# Mutating a helical minibinder against the chaperone Skp

The starting design was a 64-residue minibinder that rested two helices against a largely helical surface of Skp from Acidobacteriaceae, a periplasmic chaperone for outer membrane proteins.

Target sequence: MRARTLLSFFALSCLATGAQQPTATPAIATISFNTAVLQTGEAQRDLGALEKKFAPRQTALKALNDEIESLRKQLSANPDKLTDTEKQLRAATLDRKEKQLQREEEDFRNDSQTEAQQVFQRVAQKVYGVLQEYARQHHYTAVIERGLETAPAVWYTAANVDITGDVIKSYDTQSSTLPSAPTSAKTPSAPK

Starting binder: SKEEQRAIRLALFLIFYRRALKDFEKKMKEAEESGDGTPETKRRLLREFKRDARELYEFFMGPD

Predicted structure:
Amino acid sequence: MRARTLLSFFALSCLATGAQQPTATPAIATISFNTAVLQTGEAQRDLGALEKKFAPRQTALKALNDEIESLRKQLSANPDKLTDTEKQLRAATLDRKEKQLQREEEDFRNDSQTEAQQVFQRVAQKVYGVLQEYARQHHYTAVIERGLETAPAVWYTAANVDITGDVIKSYDTQSSTLPSAPTSAKTPSAPK
Amino acid sequence: SKEEQRAIRLALFLIFYRRALKDFEKKMKEAEESGDGTPETKRRLLREFKRDARELYEFFMGPD
Repeated sequence: MRARTLLSFFALSCLATGAQQPTATPAIATISFNTAVLQTGEAQRDLGALEKKFAPRQTALKALNDEIESLRKQLSANPDKLTDTEKQLRAATLDRKEKQLQREEEDFRNDSQTEAQQVFQRVAQKVYGVLQEYARQHHYTAVIERGLETAPAVWYTAANVDITGDVIKSYDTQSSTLPSAPTSAKTPSAPK
Repeated sequence: SKEEQRAIRLALFLIFYRRALKDFEKKMKEAEESGDGTPETKRRLLREFKRDARELYEFFMGPD
């Protein structure tokens, strides 16, 4: 007890010394995950391709809308210049075109949102993997979603804990090296 | 989720907005090169772009 207690007292001194050093504080990062996914170069390129795909439909919708506005103007501007039959024909045409525009706008919105959601889901799976590796390499104990400005999940952080930009950069660096690295490897060195 | 859907709609708006912006910049450059770059022409082009951008925002982000 006496001599061994003195050695235990040295062990307690080591514990006291450990208490003087700040223990490693859990490193917490925050991310805006949806923003990170959608601002990747891959997501931006794929969304850009969608815009090009849908551009002809957007142009057609604008032309149809312009046609409708022209018909409205004709019906309101000079009512005395048109017979009752002519007014009825133009009103029927206007009604048909307005219903067509409504259908085609809804179809366009739904189709574009469906395809953009597919882009998001495809890229999000890969960004999640990059986020996990990034957090491990930088010794974060947790990465917390920031939420929307209108519905924040995080009310306060110190400066420089938001890793959204760093994750985007990390993702884009990996994807930009696609053909260049011998260690992109699974393709050239994995004969199956 | 509603947050994911809103983010996707915003991304669509921004991609079409960038095209509208490029088209506006092209029209401004063409007006300058053709000698049609009067202040009145530039104001009209800006007004048309602002209207187009507002309509895009309402189309993708509006409650419709």

Structures and outcomes alike came from computing and comparing predicted complexes, and nothing was measured.

Binder helix 1 supplied most of the interface. Its E3 sat against target L148, its E4, I8, R9 and L12 followed the target stretch from S112 to F120, and its A11 met target L38. Further along, binder I15, F16 and R19 gathered around target E51, while binder R18 hydrogen-bonded to target Q44. From helix 2, D52 formed a salt bridge with target K62, and F59 lay against target E105, F108 and R109.

## Round 1: I15L and F16G

Against the starting design, I15L with F16G was predicted to give a poorer binder. On helix 1, leucine 15 kept the isoleucine's contacts with target L47 and E51 and added G48. Binder F16 had nestled against target E51, Q58 and F108, whereas glycine only grazed E51.

Glycine removes a large packing surface and tends to destabilize helices, so it was the likelier cause, although this pair could not establish that. Neither mutation was kept.

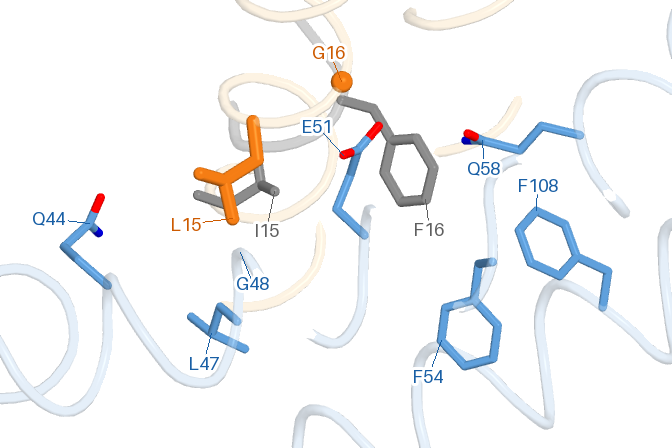
I15L and F16G near target L47, E51, Q58 and F108, with old side chains in gray, new ones in orange and target residues in blue. Throughout, dashed lines are the polar contacts of just the one model drawn; the text follows the consensus of the predictions, so the two can differ.

## Round 2: R6M and L12Y

With R6M and L12Y installed, the design was expected to be a far inferior binder. On helix 1, R6 had no stable partner, while L12 lay against target S112, Q113 and A116. The variant could not be placed reliably on Skp, leaving no new contacts to interpret.

Small residues such as serine and alanine let helices approach closely, and a tyrosine may have been too bulky for that gap. The starting design remained the running best.

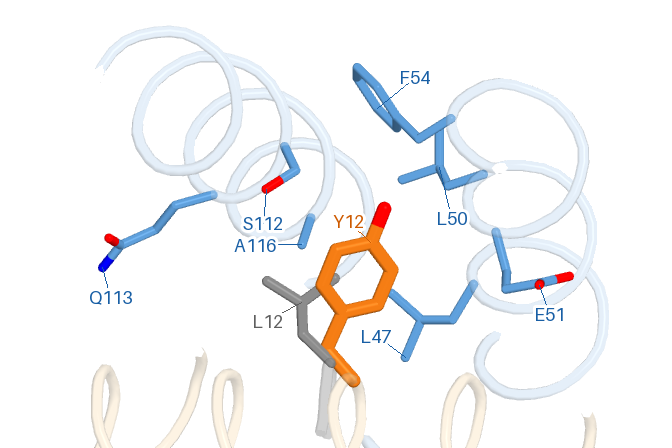
L12Y with target S112, Q113, A116 and nearby residues.

## Round 3: L21R and F60Y

The computed effect of L21R and F60Y on binding was an improvement. Position 21 on helix 1 made no lasting target contact as either residue. On helix 2, F60 had only brushed target F108 and S112, but tyrosine leaned on R109 and hydrogen-bonded to S112. Binder F16 also gained target F54, while binder F59 lost a backbone hydrogen bond to target R109.

The added hydroxyl plausibly anchored a loosely placed ring, though F60Y was never tested alone. Both mutations were carried forward.

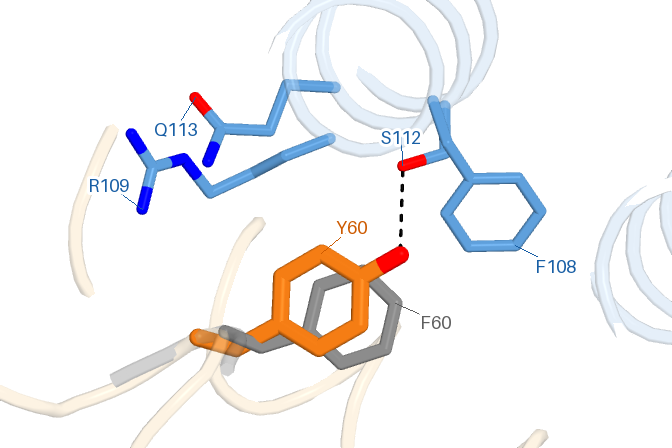
F60Y beside target F108, R109, S112 and Q113.

## Round 4: E3L and I8Y

In the presence of E3L and I8Y, modelled binding appeared diminished. Near the start of helix 1, leucine 3 retained the contact with target L148 and added a backbone hydrogen bond to target N34. Binder I8 had touched target A116, Q117 and F120, but tyrosine lost F120.

A compact branched side chain may fit beside that aromatic ring better than a long, polar-tipped one, though a cost from E3L could not be excluded. The pair was dropped.

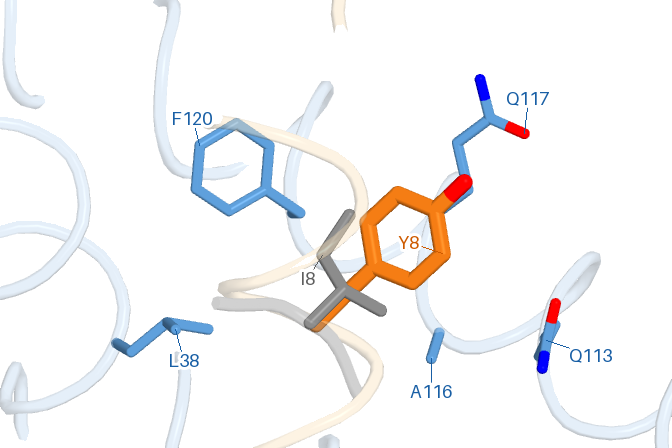
I8Y among target L38, A116, Q117 and F120.

## Round 5: E3F and L12Y

Against the running best, E3F with L12Y was predicted to leave a much poorer binder. Helix 1 had met target L148 through E3 and target S112, Q113 and A116 through L12. After the mutations, no dependable binding arrangement emerged.

L12Y had now given this result with two different partners, which strengthened the suspicion of crowding at position 12. The running best stood.

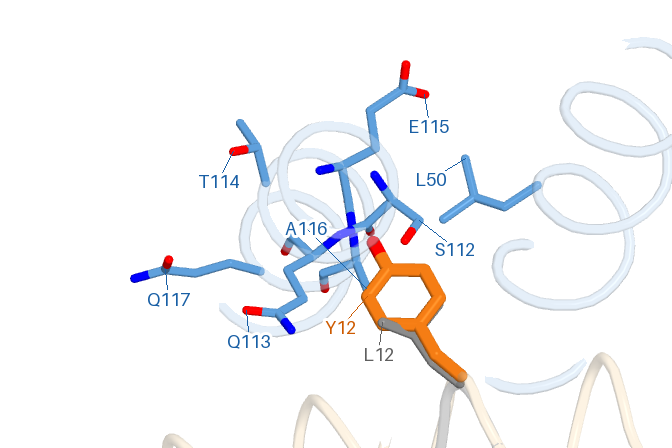
L12Y, overlaid on the earlier design's pose, near target S112, Q113 and A116.

## Round 6: E4Q and R19F

Carrying E4Q and R19F, the design was expected to prove a greatly inferior binder. On helix 1, glutamine 4 stayed against target F120 and added a hydrogen bond to target Q117. Phenylalanine 19 still touched target E51 but could not replace the arginine's salt bridge.

Covering a carboxylate with a nonpolar ring may have cost it hydration without offering a polar partner in return. The contacts alone did not explain so large a drop or divide the blame, and both mutations were discarded.

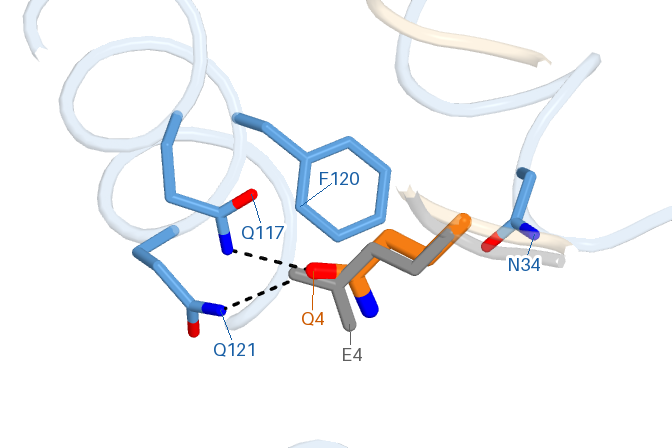
E4Q near target N34, Q117, F120 and Q121.

## Round 7: K22R

Judged against the running best, the predicted effect of K22R was neutral. The lysine on helix 1 had no consistent target partner, whereas arginine formed a salt bridge with target E51.

Binder R19 already paired with that glutamate, so a second positive charge may have added little. The mutation was not adopted in this round.

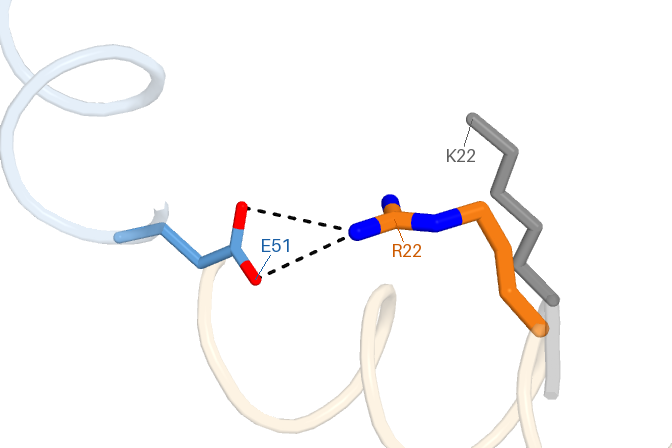
K22R and target E51.

## Round 8: R9Y and L12Y

With R9Y and L12Y present, computed binding appeared sharply diminished. These sites lie about a turn apart on helix 1, and both original residues had touched target Q113, with L12 also meeting target S112 and A116. The variant's position on Skp was too uncertain to assign contacts.

The same collapse had accompanied L12Y each time, making it the probable cause even without a test on its own. Neither mutation was retained.

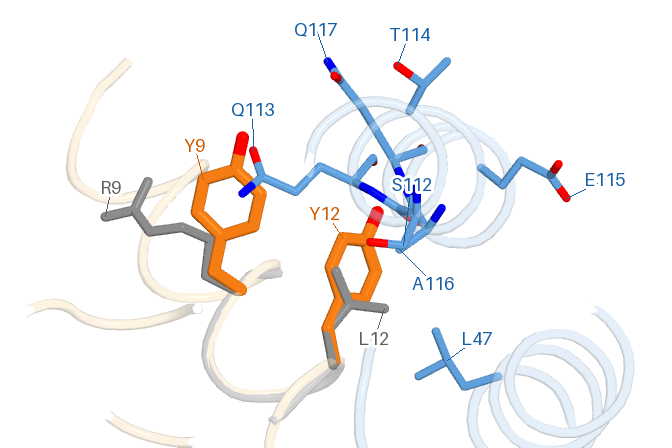
R9Y and L12Y, superimposed on the earlier design's pose, beside target S112, Q113, A116 and Q117.

## Round 9: F59I

Compared with the running best, F59I was predicted to yield a better binder. On helix 2, isoleucine touched the same target residues as phenylalanine: E105, F108 and R109. The gains lay elsewhere, as binder R51 formed salt bridges with target D66 and E69, and binder E4 hydrogen-bonded to target Q117.

This single mutation earned the credit, perhaps because a smaller side chain let the binder settle within reach of those polar partners. F59I joined L21R and F60Y in the running best.

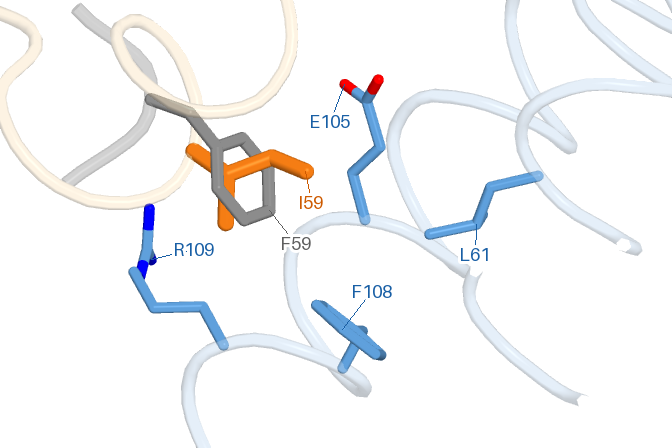
F59I among target L61, E105, F108 and R109.

## Round 10: E4V and R18E

With E4V and R18E in place, the design was modelled as an inferior binder. On helix 1, valine 4 kept target F120 but gave up the hydrogen bond to target Q117. Binder R18 had hydrogen-bonded to target Q44, while glutamate found no regular partner.

The lost bonds may have mattered, but so might valine's weak helix preference or a new negative charge in the region facing target E51. The pair was set aside.

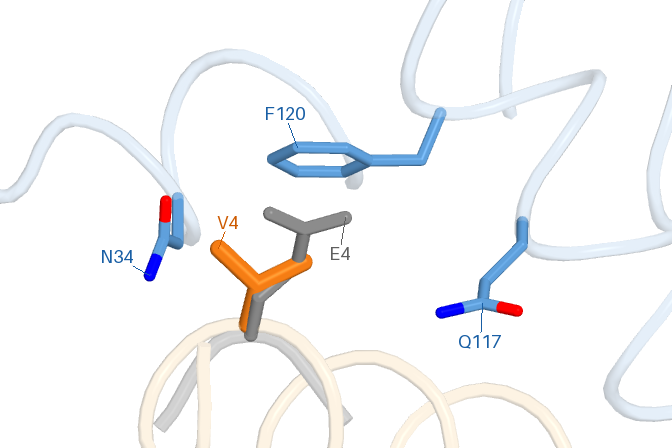
E4V beside target N34, Q117 and F120.

## Round 11: E48K

The effect of E48K on predicted binding was essentially neutral. The glutamate on helix 2 had made no persistent target contact, and lysine merely skimmed target K62.

Two lysines might repel, but such a glancing approach between flexible side chains probably cost little. The running best kept E48.

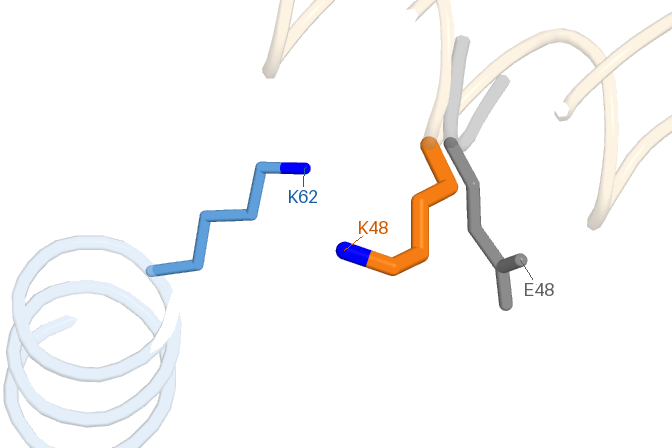
E48K and target K62.

## Round 12: I15L

In the presence of I15L alone, modelled binding appeared about the same. Either isomer on helix 1 sat against target L47 and E51. Binder F16 and R19 gained hydrogen bonds to target Q58, and R19 also reached target A55. Meanwhile, binder A11, R18 and E55 lost their contacts with target L38, Q44 and N65, respectively.

Those shifts seemed to cancel, which pointed to F16G as the source of the loss in round 1. I15 stayed.

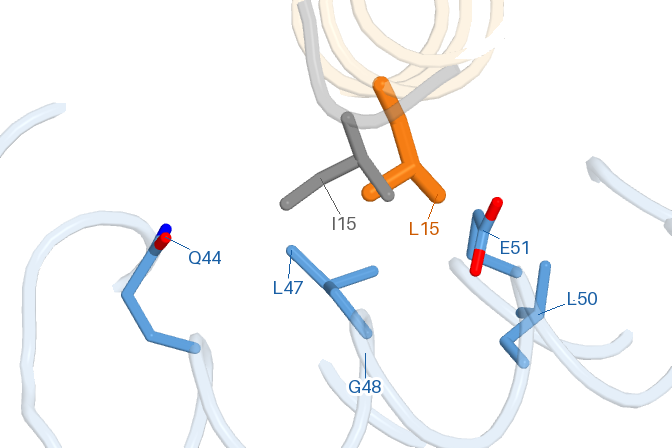
I15L near target Q44, L47, G48 and E51.

## Round 13: M28L

Against the running best, M28L was predicted to leave the binder practically unchanged. Neither residue at this helix 1 position engaged Skp.

Exchanging similarly sized, helix-friendly hydrophobic residues away from the interface presumably disturbed little. The mutation was not carried forward.

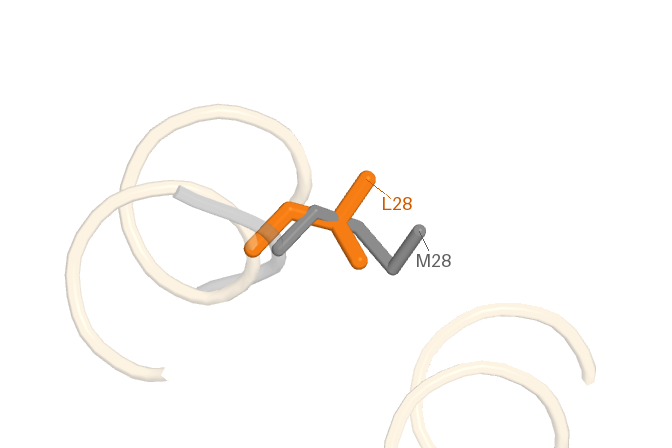
M28L, with no target residue close enough to draw.

## Round 14: R19K and Y57I

With R19K and Y57I installed, the design was expected to be a roughly equivalent binder. Lysine 19 on helix 1 stayed against target E51 without the arginine's salt bridge, and position 57 on helix 2 had no settled target contact either way. Binder R51 lost its bridge to target E69, and binder E58 came near the similarly charged target E105.

The contacts did not explain why these changes were tolerated. Still, the result suggested that round 6 involved more than a missing salt bridge. Neither mutation was kept.

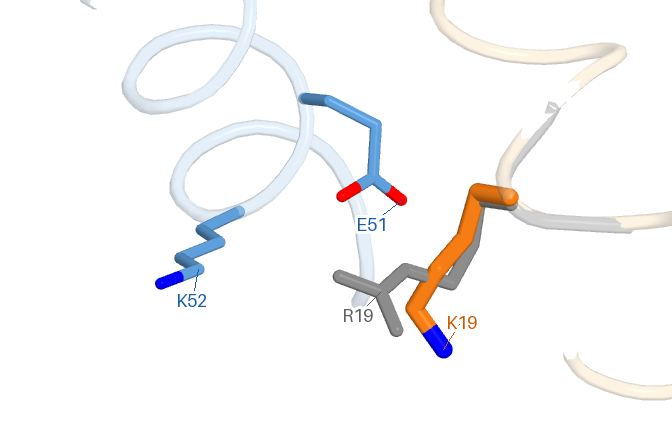
R19K beside target E51 and K52.

## Round 15: K22R and E55R

The predicted effect of K22R with E55R, relative to the running best, was an improvement. On helix 1, arginine 22 again bridged to target E51, which the lysine had not engaged. On helix 2, position 55 exchanged a hydrogen bond to target N65 for a salt bridge with target E105. Binder F16 and R19 gained hydrogen bonds to target Q58, and R19 met target A55, while binder R18 lost target Q44 and binder I59 lost target F108.

Since K22R had been neutral on an earlier design, the charge reversal near E105 probably mattered more, although the arginines may have worked together. Both were kept.

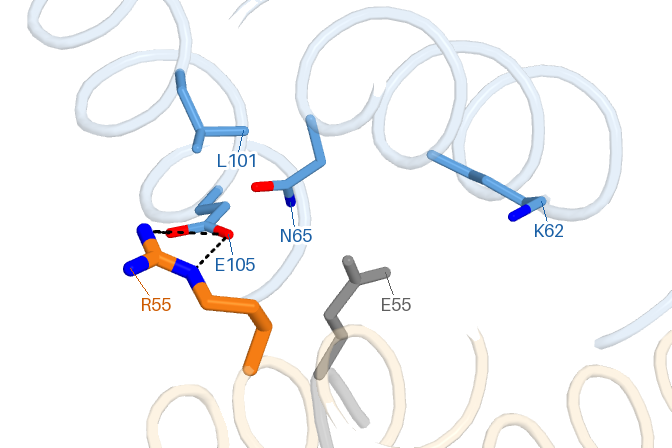
E55R among target K62, N65, L101 and E105.

## The final design and what Skp wants

The best design overall combined L21R, K22R, E55R, F59I and F60Y. It was predicted to bind far better than the start, with a confidently modelled interface.

Final binder: SKEEQRAIRLALFLIFYRRARRDFEKKMKEAEESGDGTPETKRRLLREFKRDARRLYEIYMGPD

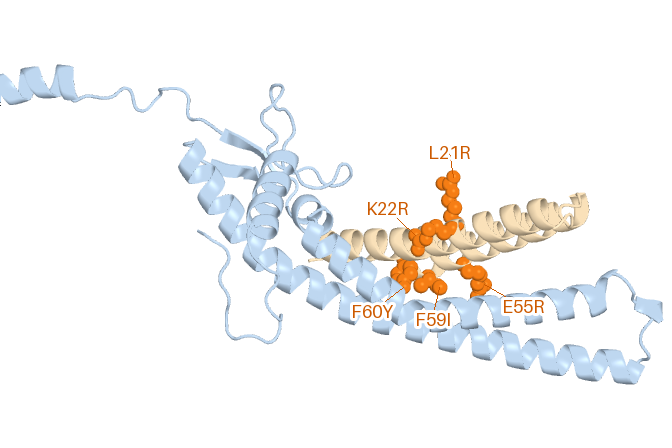
The whole final complex, with Skp in pale blue, the binder in pale orange and the mutated side chains as orange spheres.

The predictions favored a hydrophobic stripe on binder helix 1: compact aliphatic residues at 8 and 12 against target A116 and its neighbors, isoleucine or leucine at 15 against target L47, and phenylalanine at 16 reaching target F54 and F108. On helix 2, they favored isoleucine over phenylalanine at 59 and probably tyrosine at 60, hydrogen-bonded to target S112.

Around that core, the preferred design matched the target's charges. Binder R22, R51 and R55 paired with target E51, D66 and E105, respectively, while binder E48 and D52 met target K62, though position 48 had tolerated reversal. Binder position 19 accepted arginine or lysine.

The clearest things to avoid were tyrosine at binder position 12 and glycine at 16. Tyrosine at 8, glutamate at 18, phenylalanine at 19 and replacements for E4 also accompanied weaker predicted binding, but each was tested only alongside another mutation.